Q: A tyrosine sits beside a phenylalanine on one helix of the target, a Dot/Icm secretion system substrate from Legionella. These are the starting sequences.

Target: MKETIIKLAQDGNESTLLELLVGTRFYYDAIKEAAKFNHTLLVNKLFKQLNFDPYNVVSMSIGQLALLNNALEGYTSGLHFDHVKQMVSLGGNIFYGLNALVSEDLLTKENALKLIDCAKDEVQKTALCDRIEQTFDIPCHQGTEPAEIRDTSVRVNH

Binder, a 66-residue miniprotein: NGIPGLSPEEFEELRRRFRRIILEAKSDAEAKERASELIEEIAARKIMASDKYLLWKEFKKVKAEQ

Predicted complex (target, then binder):
């Protein structure tokens, strides 16, 4: 059952997947896999089948936030950072992106910097940057600064 | 020790279960799948789900020690 659902979500096979998911607990897996393979319309249809529209909601339940965070995780595991940024802007927790990069062995400096760029504000950027540096020894606080040329030439003054 | 929500005893048990997975698995893919199942179980009961990256880090650390 789960393997079939994952395959259908990976393939973007909407009609069979939406029918098979009724009454199951595999919605999180389906959303994550559909997002991983960038099937954005399918992700939105899965949300709608659960009566969830993250684009037109005042507040989200714990379960709705879990759906959003699974999409965020899936998009990150596929390196679809434009959609990761969108999920964060809707209230998704960017640390689910870190979960994905670590679990998929994708946590490079390049990908860490791309994930950090998805943060909603500078406070979140700093928090994520600090956590990645402390936990994984990846220096990401200097990702926006060019490598400083060590020019020690003395400027002649008059 | 370094995972919020786990006692020292639970942390050592986690490390033992990771080691067993690594030693018993027939491939890296099987080891990762079994580790994922364990990590989801722990994240459902004992830690914040947003902290799962810490469990993955520990799995990789145990793997490197083998």
């Amino acid at each position: 059952m789960k393997e079939t659902i994952i395959k259908l979500a990976q393939d973007g096979n909407e009609s069979t997947l939406l029918e098979l998911l009724v009454g199951t607990r595999f919605y999180y897996d389906a959303i994550k896999e559909a997002a991983k393979f960038n099937h954005t319309l399918l992700v939105n249809k899965l949300f709608k089948q659960l009566n969830f529209d993250p684009y037109n909601v005042v507040s989200m339940s714990i379960g709705q936030l879990a759906l959003l965070n699974n999409a965020l995780e899936g998009y990150t595991s596929g390196l679809h950072f434009d959609h990761v940024k969108q999920m964060v802007s809707l209230g998704g927790n960017i640390f689910y992106g870190l979960n994905a990069l670590v679990s998929e062995d994708l946590l490079t400096k390049e990908n860490a910097l791309k994930l950090i760029d998805c943060a909603k504000d500078e406070v979140q950027k700093t928090a994520l940057c600090d956590r990645i540096e402390q936990t994984f020894d990846i220096p990401c606080h200097q990702g926006t600064e060019p490598a400083e040329i060590r020019d020690t030439s003395v400027r002649v003054n008059h | 020790n370094g995972i919020p929500g786990l006692s020292p005893e639970e942390f050592e048990e986690l490390r033992r279960r990771f080691r067993r997975i690594i030693l018993e698995a027939k491939s890296d893919a099987e080891a990762k799948e079994r580790a994922s199942e364990l990590i989801e179980e722990i994240a459902a009961r004992k830690i914040m789900a947003s902290d799962k990256y810490l469990l993955w880090k520990e799995f990789k650390k145990v793997k490197a020690e083998q």

What are the answers based on?

A: Every structure and outcome is computed, and none is measured in an assay. Each step modifies the current lead and is compared with it. Replaced residues are the binder's, and their partners are the target's.

Q: Lys60, in binder helix 3, rests on Val102, hydrogen-bonds to its backbone and forms a salt bridge with Asp105. Does K60D improve, impair or maintain binding?

A: It likely impairs it. Those contacts vanish and Asp60 faces Asp105, so repulsion probably replaces attraction.

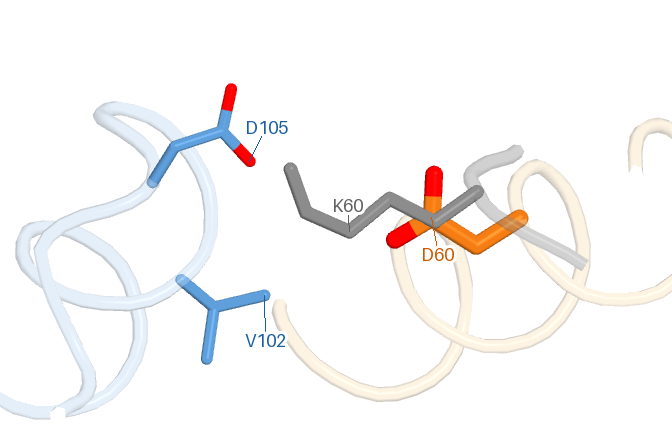
K60D near Val102 and Asp105, with the old side chain gray, the new one orange and the target blue. Only one of the repeated predictions is pictured each time, with dashes for its possible hydrogen bonds; a bond that most other predictions lack is treated as absent in the text.

Q: Loop residue Ala49 touches Tyr96, and its backbone hydrogen-bonds to Asn99. With A49G plus K60D, would the complex be more or less stable?

A: Much less stable, in a prediction that cannot place the binder reliably. Glycine may loosen the loop, compounding the lost salt bridge.

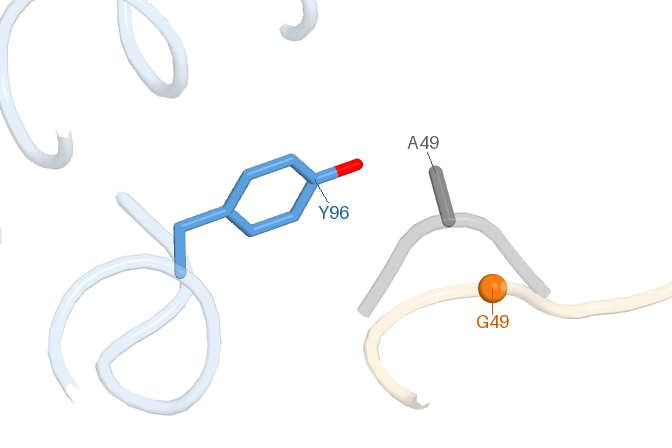
A49G near Tyr96, overlaid on the earlier pose.

Q: Ser50, in that loop, touches Tyr96. Lys57, in helix 3, contacts Thr135 and Phe136. Should S50N with K57E go into affinity maturation?

A: Optional; predicted binding is about unchanged. Asn50 hydrogen-bonds to Asn93 and Arg131 and touches Phe95, but Glu57 keeps only Phe136, and the binder's Lys52 loses its salt bridge to Glu73. Gains and losses may cancel.

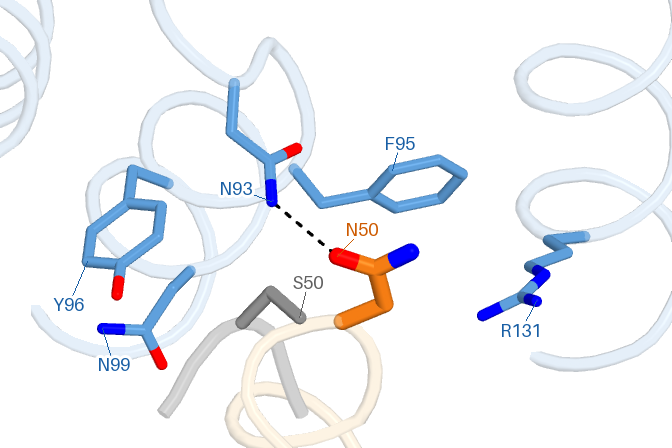
S50N near Asn93, Phe95, Tyr96 and Arg131.

Q: Tyr53, in helix 3, nestles among Phe95, Leu98, Val102, Thr135 and Phe136, hydrogen-bonding to Asn99 and Arg131. Is Y53V favourable or unfavourable?

A: Strongly unfavourable, as modelled. Valine loses both hydrogen bonds and no longer reaches Phe95 or Thr135. It seems too small for this largely hydrophobic pocket.

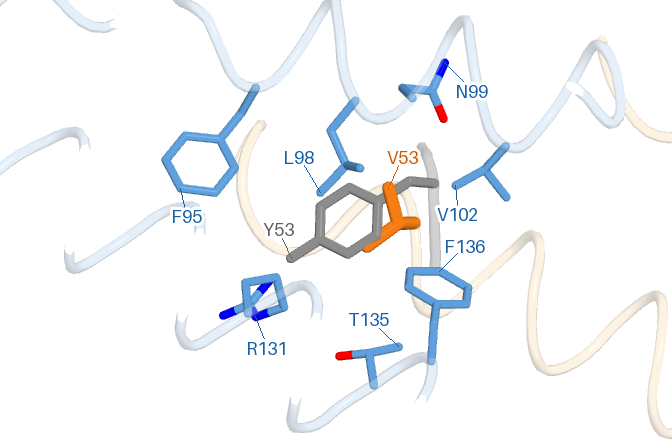
Y53V amid Phe95, Leu98, Val102, Arg131 and Phe136.

Q: Ser50 lies against Tyr96, while Asp51 grazes Asn99. Does S50Y with D51N strengthen binding?

A: No, predicted binding weakens. Tyr50 still meets just Tyr96, and Asn51 only brushes Asn99 and Arg131. The ring finds no new partner, though neither replacement can be blamed alone.

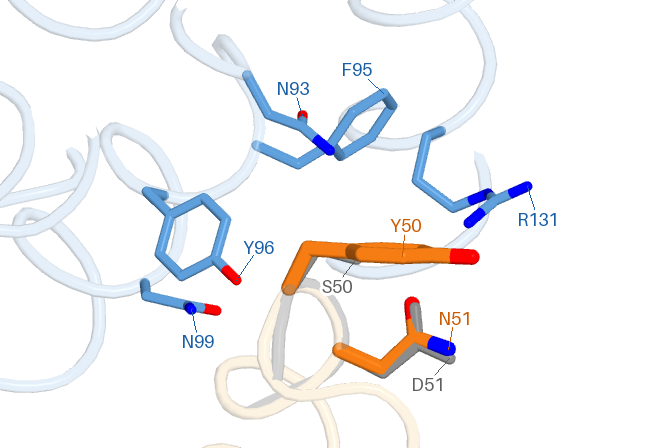
S50Y and D51N near Tyr96, Asn99 and Arg131.

Q: The binder's Lys32, in helix 2, binds Glu104 and the Ser103 backbone, while Lys60 holds Val102 and Asp105. Should K32M with K60W bind worse than the current lead?

A: Yes, far worse by prediction, with no dependable docking. Removing both positive charges probably leaves this acidic patch without partners.

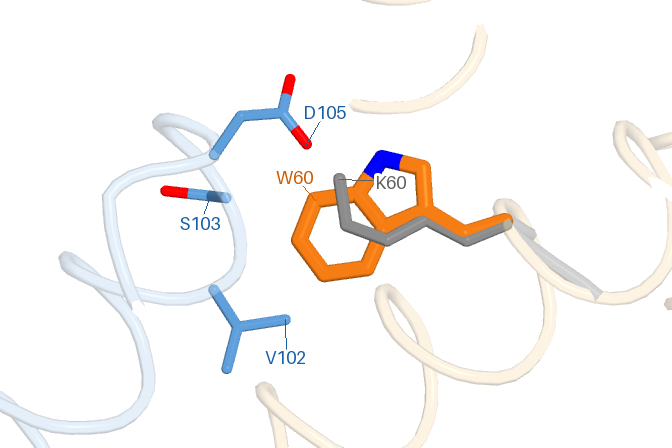
K60W near Val102, Ser103 and Asp105, overlaid on the earlier pose.

Q: Estimate the effect of S50H, replacing the serine against Tyr96.

A: It likely impairs binding. His50 keeps that contact, but the binder's Tyr53 loses Phe95. A ring here may disturb the neighbouring fit.

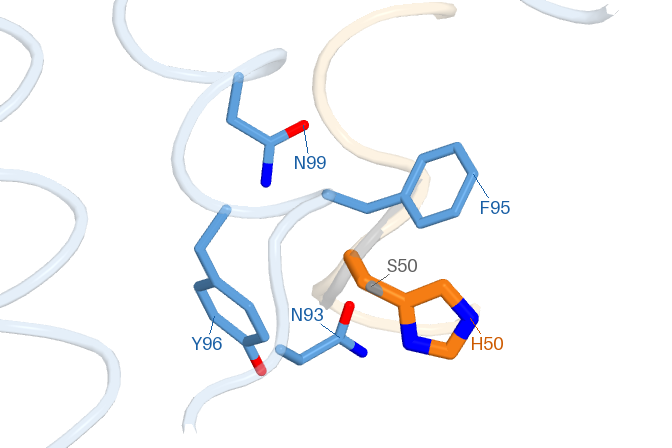
S50H near Asn93, Phe95 and Tyr96.

Q: Lys52, in helix 3, binds Glu73 and Asn99 and lies near the target's Lys32. Tyr53 fills the pocket. What would K52R with Y53L do to the complex's stability?

A: The prediction is much lower stability and an uncertain pose. Arginine preserves the charge, so the lost ring and hydroxyl are the likelier cause, though this pair cannot prove it.

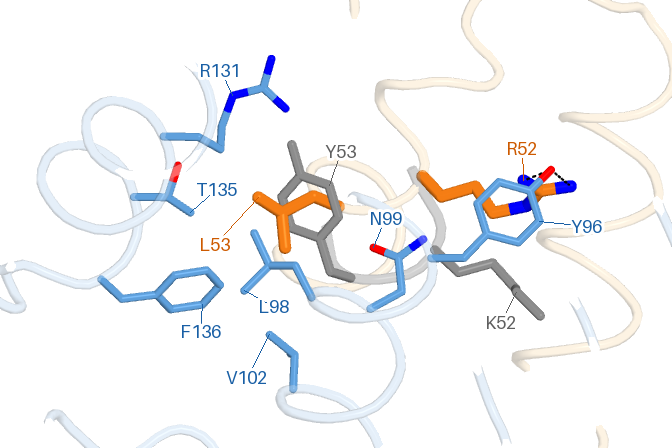
Y53L and K52R near Leu98, Asn99, Val102 and Phe136.

Q: Ala49 contacts Tyr96 and Asn99, and Asp51 skims Asn99. Should A49P with D51K go into maturation?

A: Yes; it seems to boost predicted binding, and becomes the current lead. Pro49 and Lys51 keep the same contacts, while the binder's Glu40 gains a salt bridge to the target's Lys32. Proline may stiffen the loop, but the credit cannot be divided.

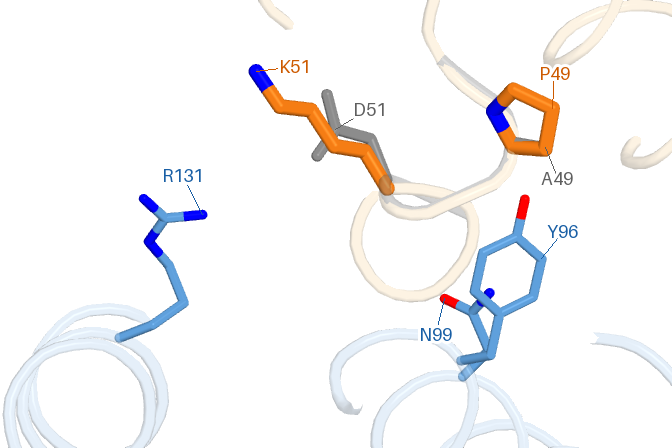
A49P and D51K near Tyr96, Asn99 and Arg131.

Q: The binder's Lys32 now pairs with Asp105, and Ser50 still meets Tyr96. Is K32Q with S50L favourable?

A: It is predicted to be highly unfavourable. Gln32 trades the salt bridge for a hydrogen bond to the Ser103 backbone, and Leu50 touches Asn93, Phe95 and Tyr96. Lost charge or added bulk could be responsible.

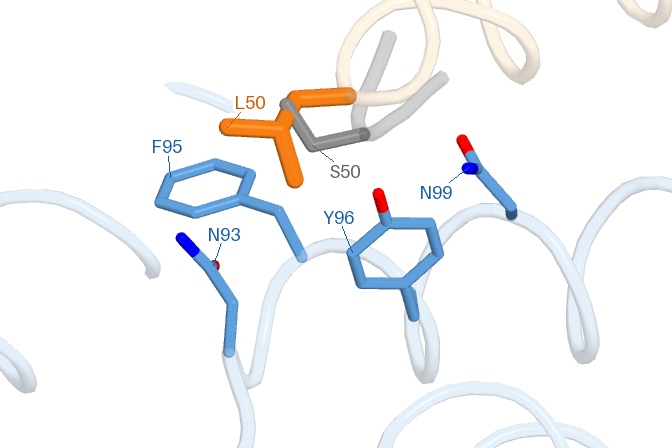
S50L near Asn93, Phe95 and Tyr96.

Q: Glu33, in helix 2, scarcely reaches Lys2, and Pro49 contacts Tyr96 and Asn99. Does E33R with P49F strengthen binding?

A: No, computed binding falls sharply, and the binder's placement is unreliable. Phenylalanine may crowd the loop or remove its rigidity, though arginine could contribute.

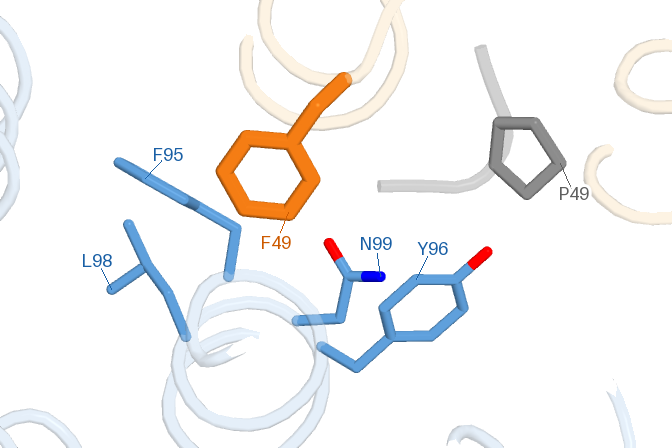
P49F near Phe95, Tyr96 and Asn99, overlaid on the earlier pose.

Q: Glu37, in helix 2, has no consistent partner, while Lys52 binds Glu73 and Asn99. Should E37D with K52L bind worse than the current lead?

A: Yes, it is expected to bind far worse, and no trustworthy arrangement emerges. Leucine cannot pair with Glu73, making it the likelier culprit.

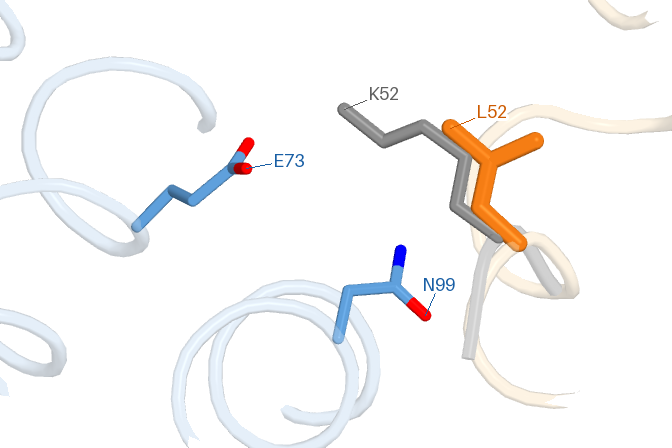
K52L near Glu73 and Asn99.

Q: Trp56, in helix 3, covers Val102 and Ser103. Does W56Y improve, impair or maintain binding?

A: It likely impairs it severely, leaving the pose in doubt. Being aromatic is apparently not enough; tryptophan's broader ring may be needed.

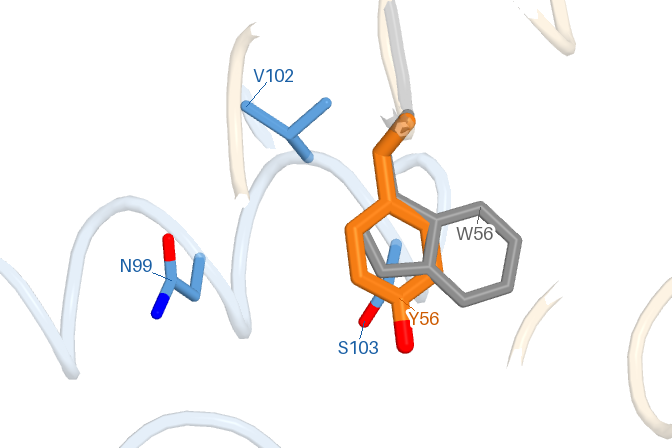
W56Y near Asn99, Val102 and Ser103, overlaid on the earlier pose.

Q: The binder's Lys32 pairs with Asp105, and Ser50 touches Tyr96. Would K32E with S50D make the complex more or less stable?

A: About equally stable, as predicted, so the current lead stays. Asp50 keeps Tyr96 and adds a hydrogen bond to Asn93, while Glu32 puts negative charge beside Asp105. These may offset each other.

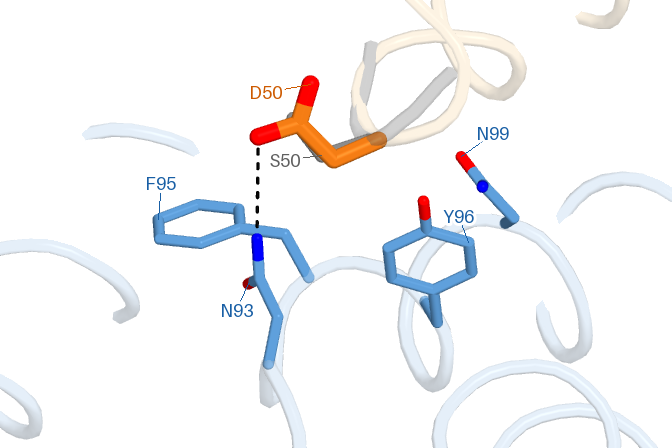
S50D near Asn93, Phe95 and Tyr96.

Q: Tyr53 occupies the pocket, and Trp56 lies over Val102 and Ser103. Should Y53R with W56N go into maturation?

A: No; it seems to undermine predicted binding badly, and the docking is unresolved. Swapping both aromatics for polar side chains probably dismantles the interface's hydrophobic centre.

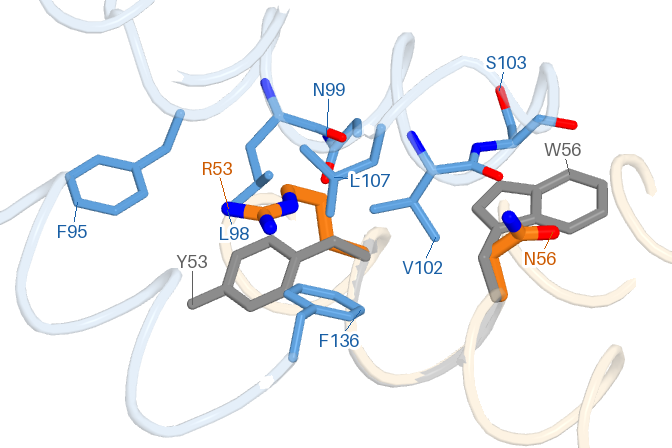
Y53R and W56N near Phe95, Leu98, Val102, Ser103 and Phe136.

Q: Is W56T, replacing the ring over Val102 and Ser103, favourable or unfavourable?

A: Very unfavourable, as computed. Thr56 makes no lasting contact, and the binder's loop loses contacts with Tyr96 and Asn99. Threonine looks too short to hold the helix in position.

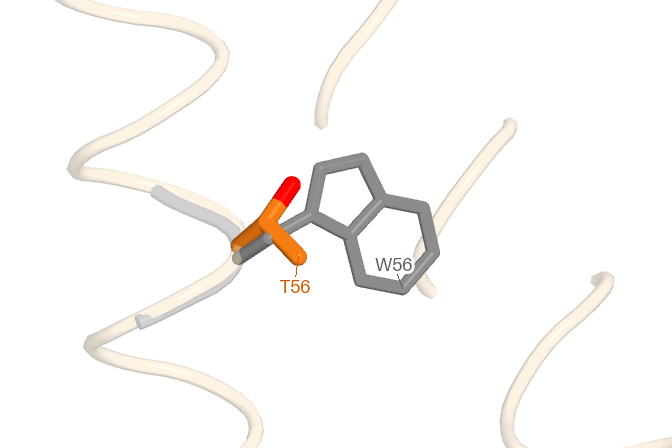
W56T, with the old binder overlaid on the new pose.

Q: Ser50 rests on Tyr96. Does S50D alone strengthen binding?

A: Yes, predicted binding strengthens greatly, making this the current lead. Asp50 retains Tyr96 and hydrogen-bonds to Asn93, which a short carboxylate seems well suited to reach. This suggests that K32E masked the benefit earlier, as K57E may have done for the similar bond from Asn50.

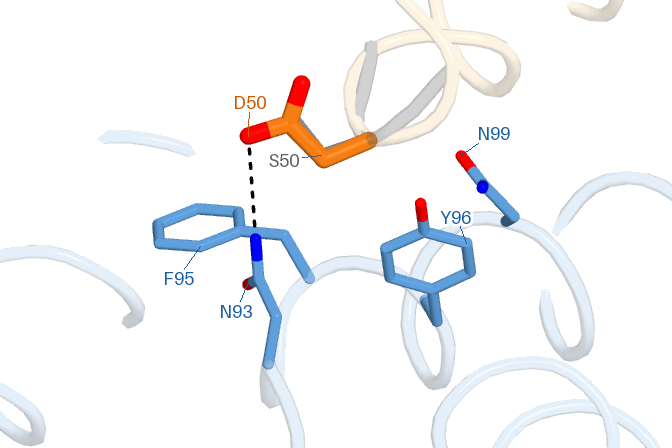
S50D beside Asn93, Phe95, Tyr96 and Asn99.

Q: Which design is best overall?

A: That one, carrying A49P, S50D and D51K. Its interface is modelled with confidence, and it is predicted to bind far better than the start.

Final binder: NGIPGLSPEEFEELRRRFRRIILEAKSDAEAKERASELIEEIAARKIMPDKKYLLWKEFKKVKAEQ

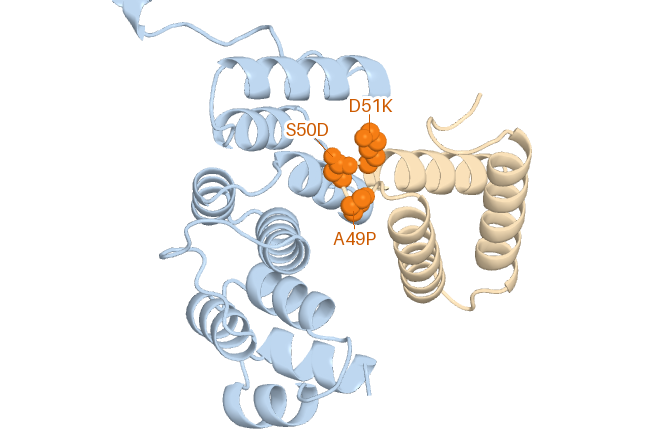
The final complex, with the target pale blue, the binder pale orange and the changed side chains as orange spheres.

Q: What does this target want from a binder?

A: The predictions favour two large aromatics on binder helix 3: Tyr53 in the pocket between the target's Phe95, Leu98, Val102 and Phe136, hydrogen-bonding to Arg131, and Trp56 over Val102 and Ser103.

Around them, they favour lysines: binder position 60 facing Asp105, position 52 facing Glu73, and position 32 by Glu104 and Asp105. The evidence is most direct for position 60. In the loop against the target's Tyr96, they favour aspartate at 50 to reach Asn93, and proline at 49 together with lysine at 51.

They argue against shrinking either aromatic, placing acids opposite Asp105, or putting rings at position 50. Glycine or phenylalanine at 49 and leucine at 50 or 52 also look risky, although each appears only alongside another replacement.